# Three helices on a strand-rich face: a redesign log for dihydrofolate reductase

The surface covered here is a strand-rich face of dihydrofolate reductase from Porphyromonas, an enzyme that makes tetrahydrofolate. Greasy and aromatic side chains line its middle, and loops carrying charged and polar groups border it. The binder is a 64-residue minibinder built from three helices. Both structures and outcomes are computed: a model's interface score, not a laboratory assay, decided how each change was labelled.

Target sequence: MLKSIIVATDEHGAIGRNNTLMWHLRDDLKRFKELTTGHTIVMGRNTFNSLPNGPLPNRVNVVISSTIKEKEGIICFDTFEKASHYIEAQGEDELFIIGGGKLYGSTLDEADKLYLTVVHHSFPDADTFFPDWDPRNWDVLKIKHCQANEQNEYDSTFYELRRKKI

Starting binder sequence: QKKFNEKYAEQILFLILMELKFNGFEGDEEEIKKAMKRYGLTEEEKEMIIKMFRKYYKEKKNFR

Co-folded model of the target and the binder:
Amino acid sequence: MLKSIIVATDEHGAIGRNNTLMWHLRDDLKRFKELTTGHTIVMGRNTFNSLPNGPLPNRVNVVISSTIKEKEGIICFDTFEKASHYIEAQGEDELFIIGGGKLYGSTLDEADKLYLTVVHHSFPDADTFFPDWDPRNWDVLKIKHCQANEQNEYDSTFYELRRKKI
Amino acid sequence: QKKFNEKYAEQILFLILMELKFNGFEGDEEEIKKAMKRYGLTEEEKEMIIKMFRKYYKEKKNFR
């Protein structure tokens, strides 16, 4: 089973402020939906609580938390390791880690793929950041440059990356 | 309150070098400068990235 991270950052690794995004990129959201639909998404409590309409449809929603009880539309585990074992046993071929910063930090080293959008702007008031990582450990599978327009506030570049084999 | 440091400059540099290699280009200084135009970087940040590239290229040439 592939363990994939999907994330959008600014130029300084920023991913959020007060549990919200600092940008609106319709095409990035569309790509997120296309990549994750029919798969399992894995998130922390703060990311789950930030979802305006609760669990995302047409995806298995897994939340990593020791405090959230299982409820309609989600499956809860207190560790990513327990969640990962369960998800693999269900026959999932690619799980998607969708945040937040703590979960990215604890899972990056075991991720097989990174779906990265770099927003070509800097947000000085960000309070949440993607962990340190080295692009040299990754191979590029796809790159797409996206220009700002009425529905995408900023220029961005999308990278589909796969961790290099030792 | 904006923080920019050597680790983010290095990440941007190597993302650009990965892109240039993927597209079949040599990662020279002029191609890096073109690619940086997509980023909302200050002139000081651009200078840091170029300085890091020059150091990286020099170290690479000094190894056999």
């Amino acid at each position: 089973m592939l363990k994939s991270i999907i994330v959008a950052t600014d130029e300084h690794g920023a991913i959020g402020r007060n549990n919200t995004l600092m940008w609106h990129l319709r095409d990035d959201l569309k790509r997120f939906k296309e990549l994750t639909t029919g798969h399992t998404i894995v998130m922390g409590r703060n990311t789950f609580n930030s979802l305006p309409n609760g669990p995302l449809p047409n995806r298995v929603n897994v939340v990593i938390s020791s405090t959230i009880k299982e409820k309609e539309g989600i499956i809860c585990f207190d560790t990513f390791e327990k969640a990962s074992h369960y998800i693999e046993a269900q026959g999932e071929d690619e799980l998607f880690i969708i945040g937040g910063g703590k979960l990215y930090g604890s899972t990056l080293d075991e991720a097989d793929k990174l779906y990265l959008t770099v927003v070509h702007h800097s947000f000085p008031d960000a309070d949440t950041f993607f962990p340190d990582w080295d692009p040299r450990n990754w191979d590029v599978l796809k790159i797409k440059h996206c220009q700002a327009n009425e529905q995408n506030e900023y220029d961005s570049t999308f990278y589909e990356l796969r961790r290099k084999k030792i | 309150q904006k923080k920019f440091n050597e680790k983010y400059a290095e990440q941007i540099l190597f993302l650009i070098l990965m892109e240039l290699k993927f597209n079949g280009f040599e990662g020279d200084e002029e191609e890096i400068k073109k690619a940086m135009k997509r980023y909302g970087l200050t002139e000081e940040e651009k200078e840091m990235i170029i300085k890091m590239f020059r150091k990286y290229y020099k170290e690479k040439k000094n190894f056999r």

In the starting model, the binder's first helix did most of the work. Its Phe14, Leu15, Met18 and Phe22 lay along a greasy strip of the target that included Pro135, Val140, Ile143 and Leu161. Polar contacts surrounded that strip: binder Lys7 paired with target Asp132, binder Glu10 with target Arg136, and binder Glu19 with target His145. The loop after the second helix, with Tyr39 and Gly40, met target Glu11 and His120, while Glu45 on the third helix hydrogen-bonded to target His12. This design was the first reference, and each round was compared with the reference of its day.

## Round 1: K2S + F4M

The mutations K2S + F4M left the predicted stability of the complex essentially unchanged. Lys2, in the loop before the first helix, had no lasting contact with the target, and neither did Ser2. Phe4, at the start of that helix, had rested against target His12, a contact that Met4 did not keep. The small effect suggests that this end of the binder adds little to the modelled interface. The starting design remained the reference.

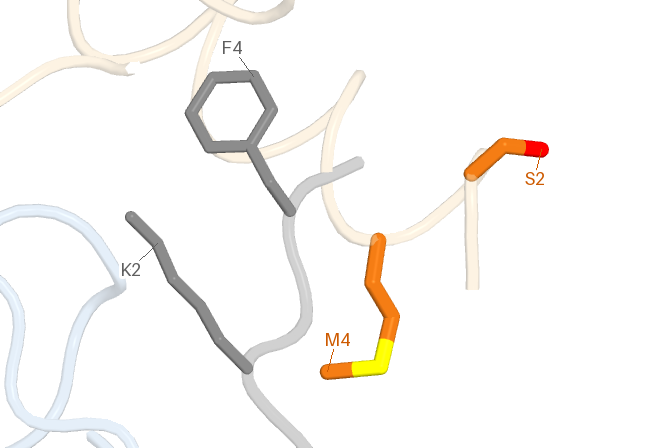
K2S + F4M, with the old binder laid onto the new pose; the old side chains are gray and the new ones orange, and no target residue is close enough to be drawn. Only one of the repeated predictions is pictured each time, with dashes for its possible hydrogen bonds; the description keeps to bonds found in a majority of the models.

## Round 2: Y8H + E10K

Together, Y8H + E10K were predicted to destabilize the complex. Both residues sit on the first helix. Tyr8 had covered target His12 and hydrogen-bonded to its backbone; His8 kept the covering contact but lost the hydrogen bond. Glu10 had formed a salt bridge with target Arg136, and Lys10 put a second positive charge beside that arginine. Repulsion there is a likely contributor, though the pair does not show how much each mutation cost. Gln11 and Glu45 also lost hydrogen bonds to the target. The reference did not change.

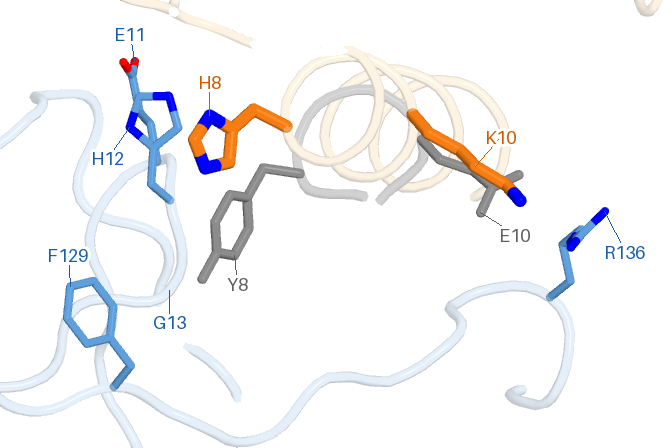
Y8H + E10K, with target residues Glu11, His12, Gly13, Phe129 and Arg136 drawn.

## Round 3: Y8M + R38V

By the score, Y8M + R38V was neither superior nor inferior to the reference. Met8 still lay against target His12 but could not make Tyr8's hydrogen bond to the backbone there. On the second helix, Arg38 had rested on target His145; the shorter Val38 gave that up for slight contact with Glu11 and His120. Elsewhere, Gln11 gained contact with target Trp133 and Phe22 lost contact with Leu141. Gains and losses may have offset each other, but a paired test cannot prove it. The starting design stayed in place.

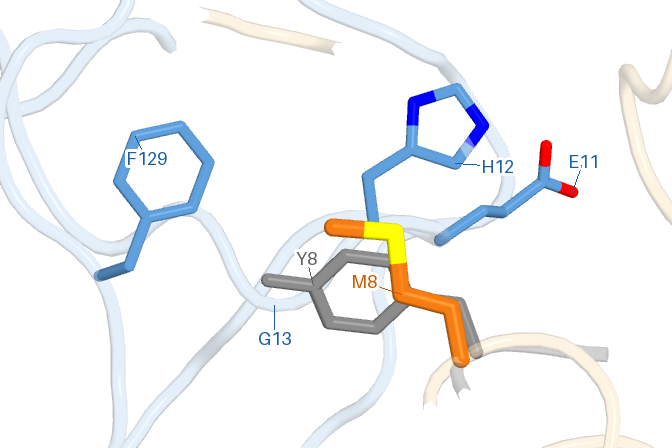
Y8M, with target residues Glu11, His12, Gly13 and Phe129 drawn.

## Round 4: F4L

F4L, made alone, was predicted to be neutral. Phe4 had touched target His12 from the start of the first helix, whereas Leu4 made no lasting contact. Exchanging an aromatic ring for a smaller greasy side chain therefore removed a contact without a visible penalty, which suggests that the Phe4 contact was worth little in this model. The reference was kept.

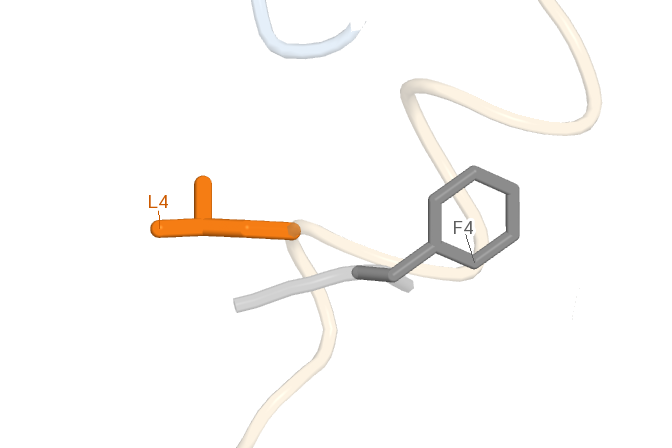
F4L, with the old binder laid onto the new pose; no target residue is close enough to be drawn.

## Round 5: Q11R + Y39H

The double mutation Q11R + Y39H was predicted to stabilize the complex, and it became the new reference. On the first helix, Gln11 had hydrogen-bonded to the backbone of target Trp133 and rested on Pro135. Arg11 gave up that hydrogen bond but lay across both Trp133 and Pro135. In the loop after the second helix, His39 kept Tyr39's contacts with target Glu11 and His120 and added a hydrogen bond to Glu11. Arginine's longer side chain and histidine's polar ring could each have helped; the round does not separate them.

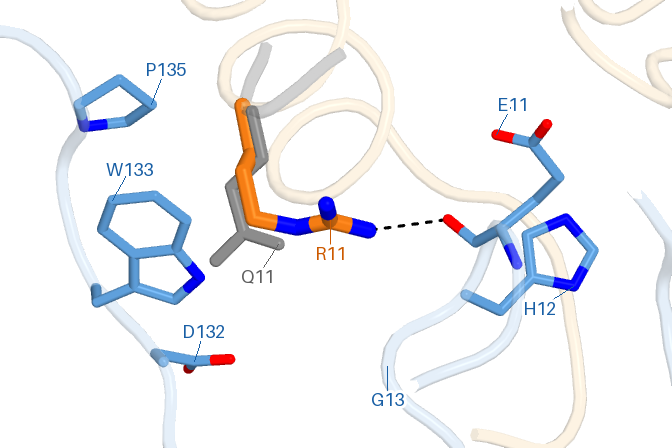
Q11R, with target residues Glu11, His12, Gly13, Asp132, Trp133 and Pro135 drawn.

## Round 6: K2M

K2M made no real difference to the predicted complex. Lys2 had no lasting contact with the target in the updated reference, and Met2 found none. Replacing a charged side chain with a greasy one is a large chemical change, so the flat result fits a position lying outside the working interface. The design carrying Arg11 and His39 went forward unchanged.

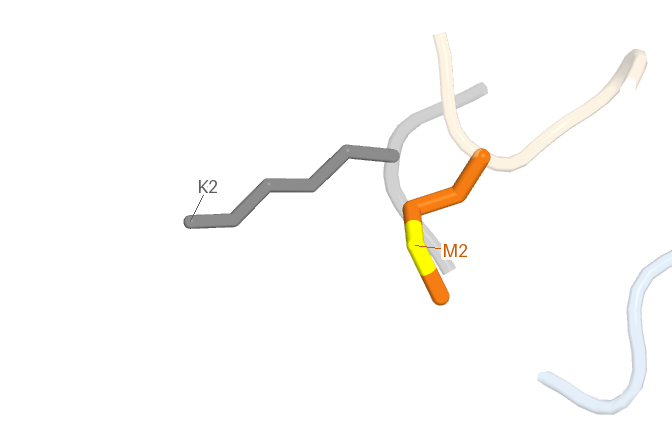
K2M; no target residue is close enough to be drawn.

## Round 7: L41A

L41A was far inferior by the score, with a large predicted loss of stability. Leu41 sits in the loop after the second helix, where it covered part of target Glu11; Ala41 was too short to keep a lasting contact. The model also changed along the first helix. Arg11 lost its contacts with Trp133 and Pro135, and Glu19 exchanged its hydrogen bond to His145 for one to Tyr159. The lost bulk at position 41 is the likely origin of the penalty, although these wider shifts may be part of it. Leu41 was retained in the reference.

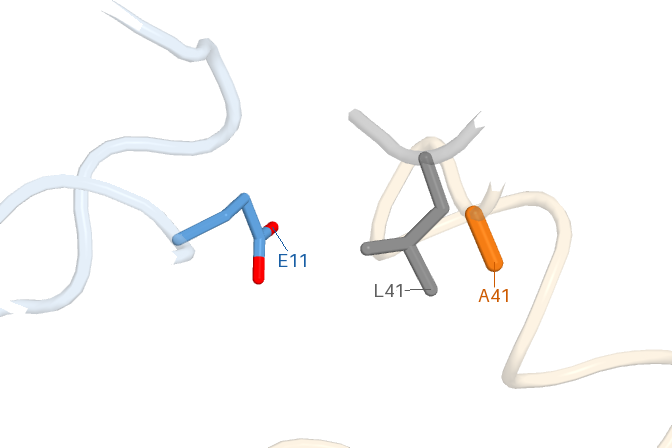
L41A, with target residue Glu11 drawn.

## Round 8: K7R + L41A

K7R + L41A was predicted to destabilize the complex, a plain loss. On the first helix, Arg7 preserved the salt bridge to target Asp132 but not the close packing that Lys7 had made against it. Ala41 again lost Leu41's contact with target Glu11, and the backbone hydrogen bond from Gly40 to Glu11 disappeared as well. Since L41A had already been harmful alone, the shortened side chain probably accounts for at least part of this result; the effect of K7R remains unknown. The reference stood.

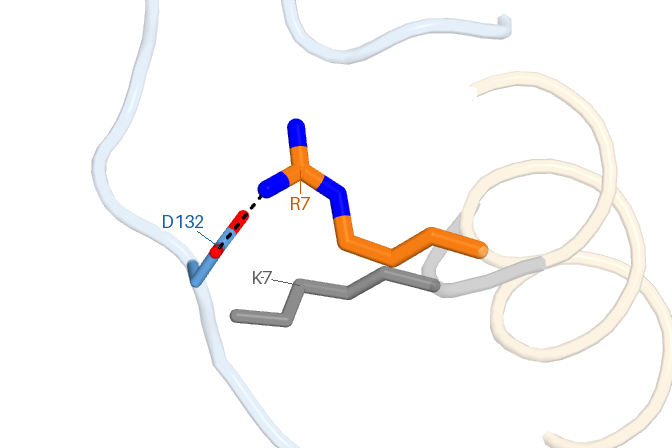
K7R, with target residue Asp132 drawn.

## Round 9: K7M + R11Q

A large predicted destabilization followed K7M + R11Q. Met7 still touched target Asp132, but a neutral side chain cannot form the salt bridge that Lys7 had made. Gln11 recovered the hydrogen bond to the backbone of Trp133 and kept contact with both Trp133 and Pro135, so the local contacts at position 11 do not explain the fall. Farther along the helix, Leu15, Met18 and Phe22 each lost a greasy contact. Loss of the charge pair at Asp132 is a reasonable suspect, but the two mutations were not tested apart. Neither was adopted.

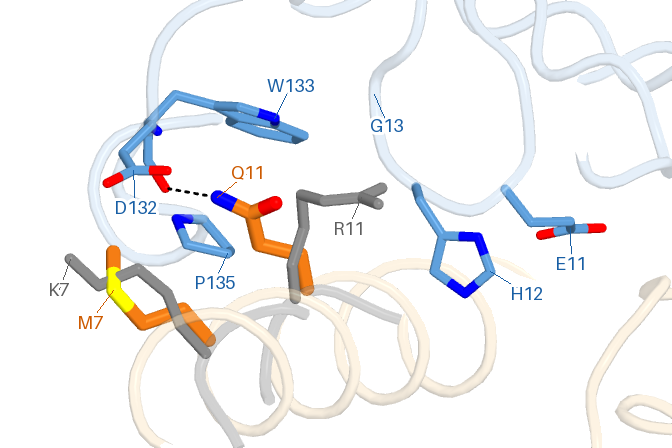
K7M + R11Q, with target residues Glu11, His12, Gly13, Asp132, Trp133 and Pro135 drawn.

## Round 10: H39W

H39W proved superior by the score and replaced the reference. His39, in the loop after the second helix, had hydrogen-bonded to target Glu11 while lying against Glu11 and His120. Trp39 lost the hydrogen bond but kept both neighbours and reached Val118 too. Met18, on the first helix, also gained contact with target Trp138. The likely reason is that tryptophan's larger aromatic surface covered more of this patch, enough to outweigh the lost polar contact. As a single mutation, this gain can be assigned to position 39.

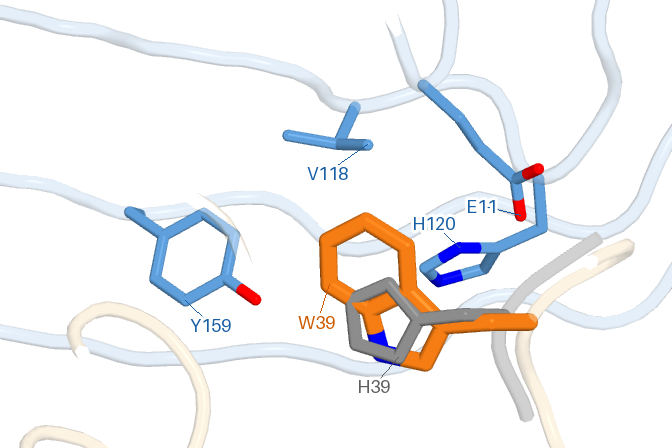
H39W, with target residues Glu11, Val118, His120 and Tyr159 drawn.

## Round 11: Y8E

No meaningful predicted change came from Y8E. In the current reference, Tyr8 lay against target His12 without the hydrogen bond seen in the starting model, and Glu8 held the same contact. Arg11 gained a hydrogen bond to the backbone of target Glu11, and Leu41 gained a backbone hydrogen bond to the same residue. Those additions brought no clear benefit. An acidic side chain near His12 seems to be tolerated, and Tyr8 was left in the reference.

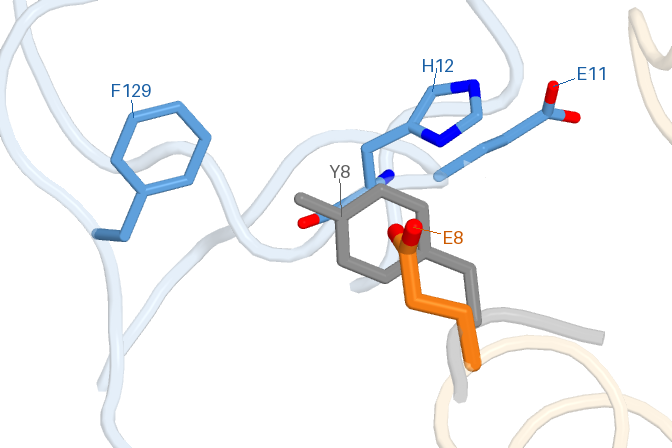
Y8E, with target residues Glu11, His12 and Phe129 drawn.

## Round 12: E19D + R38L

The combination E19D + R38L was inferior by the score. On the first helix, Asp19 retained Glu19's contact with target Ile143 and its hydrogen bond to His145. On the second helix, Leu38 abandoned Arg38's contact with His145 and lay against His120 and Asp155 instead. Placing a greasy side chain beside acidic Asp155 may have been unfavourable, but the contacts do not settle the cause, and neither mutation was isolated. The Trp39 design remained the reference.

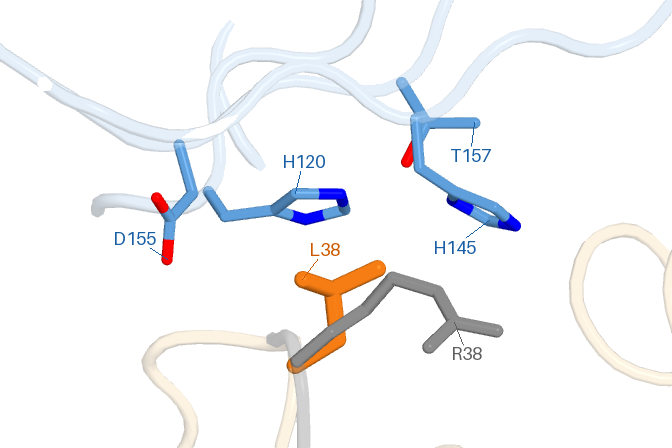
R38L, with target residues His120, His145, Asp155 and Thr157 drawn.

## Round 13: E45D

E45D was predicted to destabilize the complex. Glu45, on the third helix, had hydrogen-bonded to target His12 despite having the like-charged Glu11 nearby. Asp45 carries the same charge on a shorter side chain, and it only grazed His12, with no hydrogen bond. Phe22 also lost contact with target Leu141. The natural inference is that reach matters here as well as charge. Glu45 was kept.

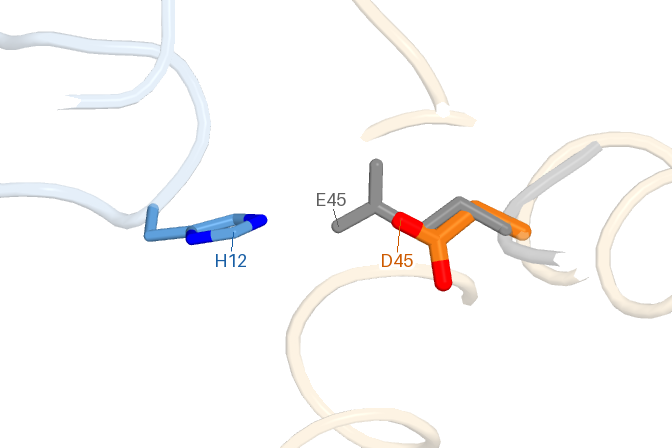
E45D, with target residue His12 drawn.

## Round 14: F22Y

F22Y scored level with the reference. Near the end of the first helix, Phe22 had lain against target Val140, Leu141 and Ile143. Tyr22 held on to Val140 and Ile143 but exchanged Leu141 for Lys142. Both side chains are large and aromatic, which probably explains why the added hydroxyl was tolerated, though it brought no predicted gain. Phe22 stayed.

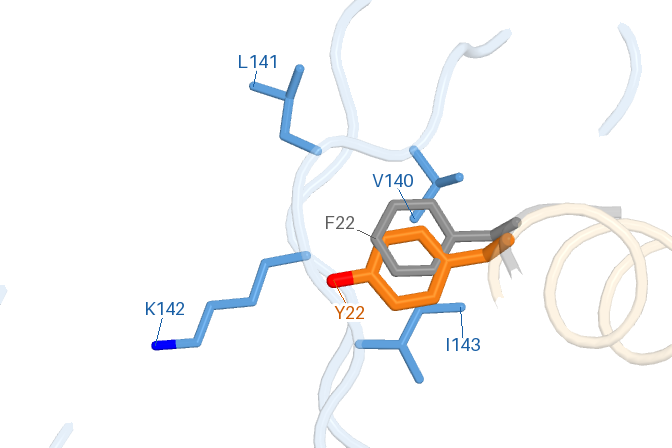
F22Y, with target residues Val140, Leu141, Lys142 and Ile143 drawn.

## Round 15: F4L

Repeated in the newer background, F4L again had no appreciable predicted effect. This time Phe4 made no lasting contact with the target even before the mutation, and Leu4 made none after it. With nothing at the interface to lose, a neutral result is unsurprising. The reference carried on with Phe4.

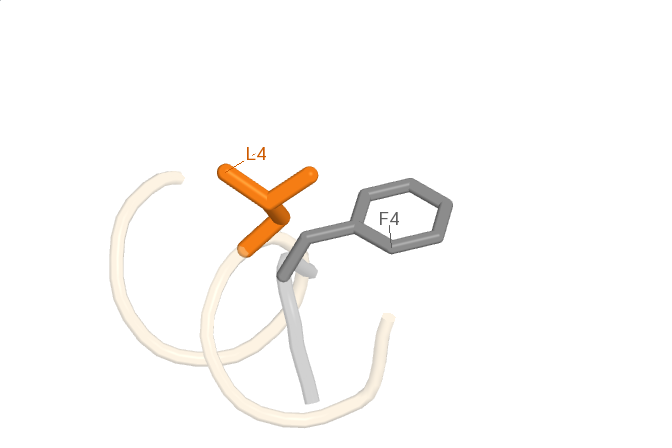
F4L in the updated binder; no target residue is close enough to be drawn.

## Round 16: Y8F

Y8F was predicted to leave stability about where it was. Phe8 lay against target His12 just as Tyr8 had. The two differ only by a hydroxyl, and Tyr8 was making no hydrogen bond to the target in this reference, so its removal cost no listed contact. The mutation was not carried forward.

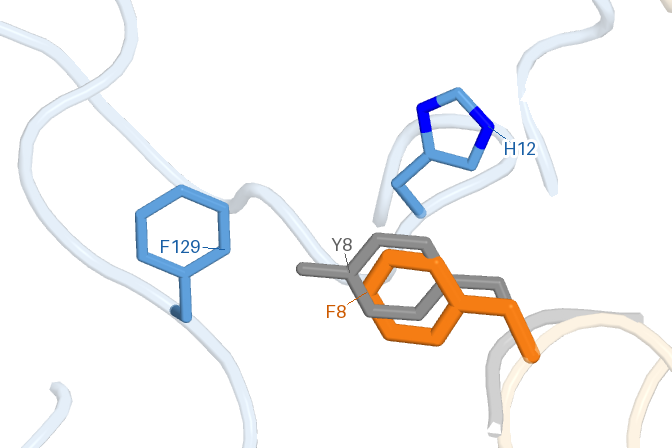
Y8F, with target residues His12 and Phe129 drawn.

## The final design

The best design overall was the one reached in round 10. It differs from the starting binder at two positions, with Arg11 in place of Gln11 and Trp39 in place of Tyr39, and its predicted advantage over the start is large.

Final binder sequence: QKKFNEKYAERILFLILMELKFNGFEGDEEEIKKAMKRWGLTEEEKEMIIKMFRKYYKEKKNFR

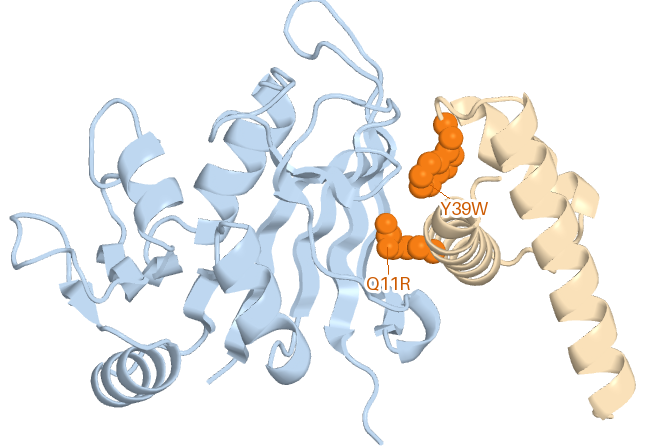
The whole final complex, with the target in pale blue, the binder in pale orange, and the side chains that differ from the start shown as orange spheres.

## What this target wants from a binder

The predictions favor a broad aromatic side chain at binder position 39, against target Glu11, Val118 and His120. Tryptophan was better than histidine there even without histidine's hydrogen bond. Nearby, position 41 should keep a bulky greasy side chain over Glu11; cutting leucine back to alanine was strongly unfavourable on its own. Position 45 favors glutamate, whose length allows a hydrogen bond to target His12 that aspartate did not make.

Along the first helix, the greasy strip of Phe14, Leu15, Met18 and Phe22 is worth preserving as the modelled core, although only Phe22 was tested, and tyrosine served equally well there. Arginine at position 11 is a sensible choice beside Trp133 and Pro135, but its benefit was never separated from that of a partner mutation. The same caution applies to a positive charge at position 7, facing Asp132, and a negative one at position 10, facing Arg136: losing either charge pair coincided with a worse prediction, always alongside another change.

Position 8 is permissive. Phenylalanine and glutamate were each neutral alone, so tyrosine's hydroxyl is not essential. Positions 2 and 4 offer little leverage. Positions 19 and 38 remain unresolved, since shortening the acid at 19 was tested only together with a greasy replacement at 38. Overall, the predictions advise against trimming the loop's greasy contact, shortening the acid that reaches His12, or placing a positive charge beside Arg136.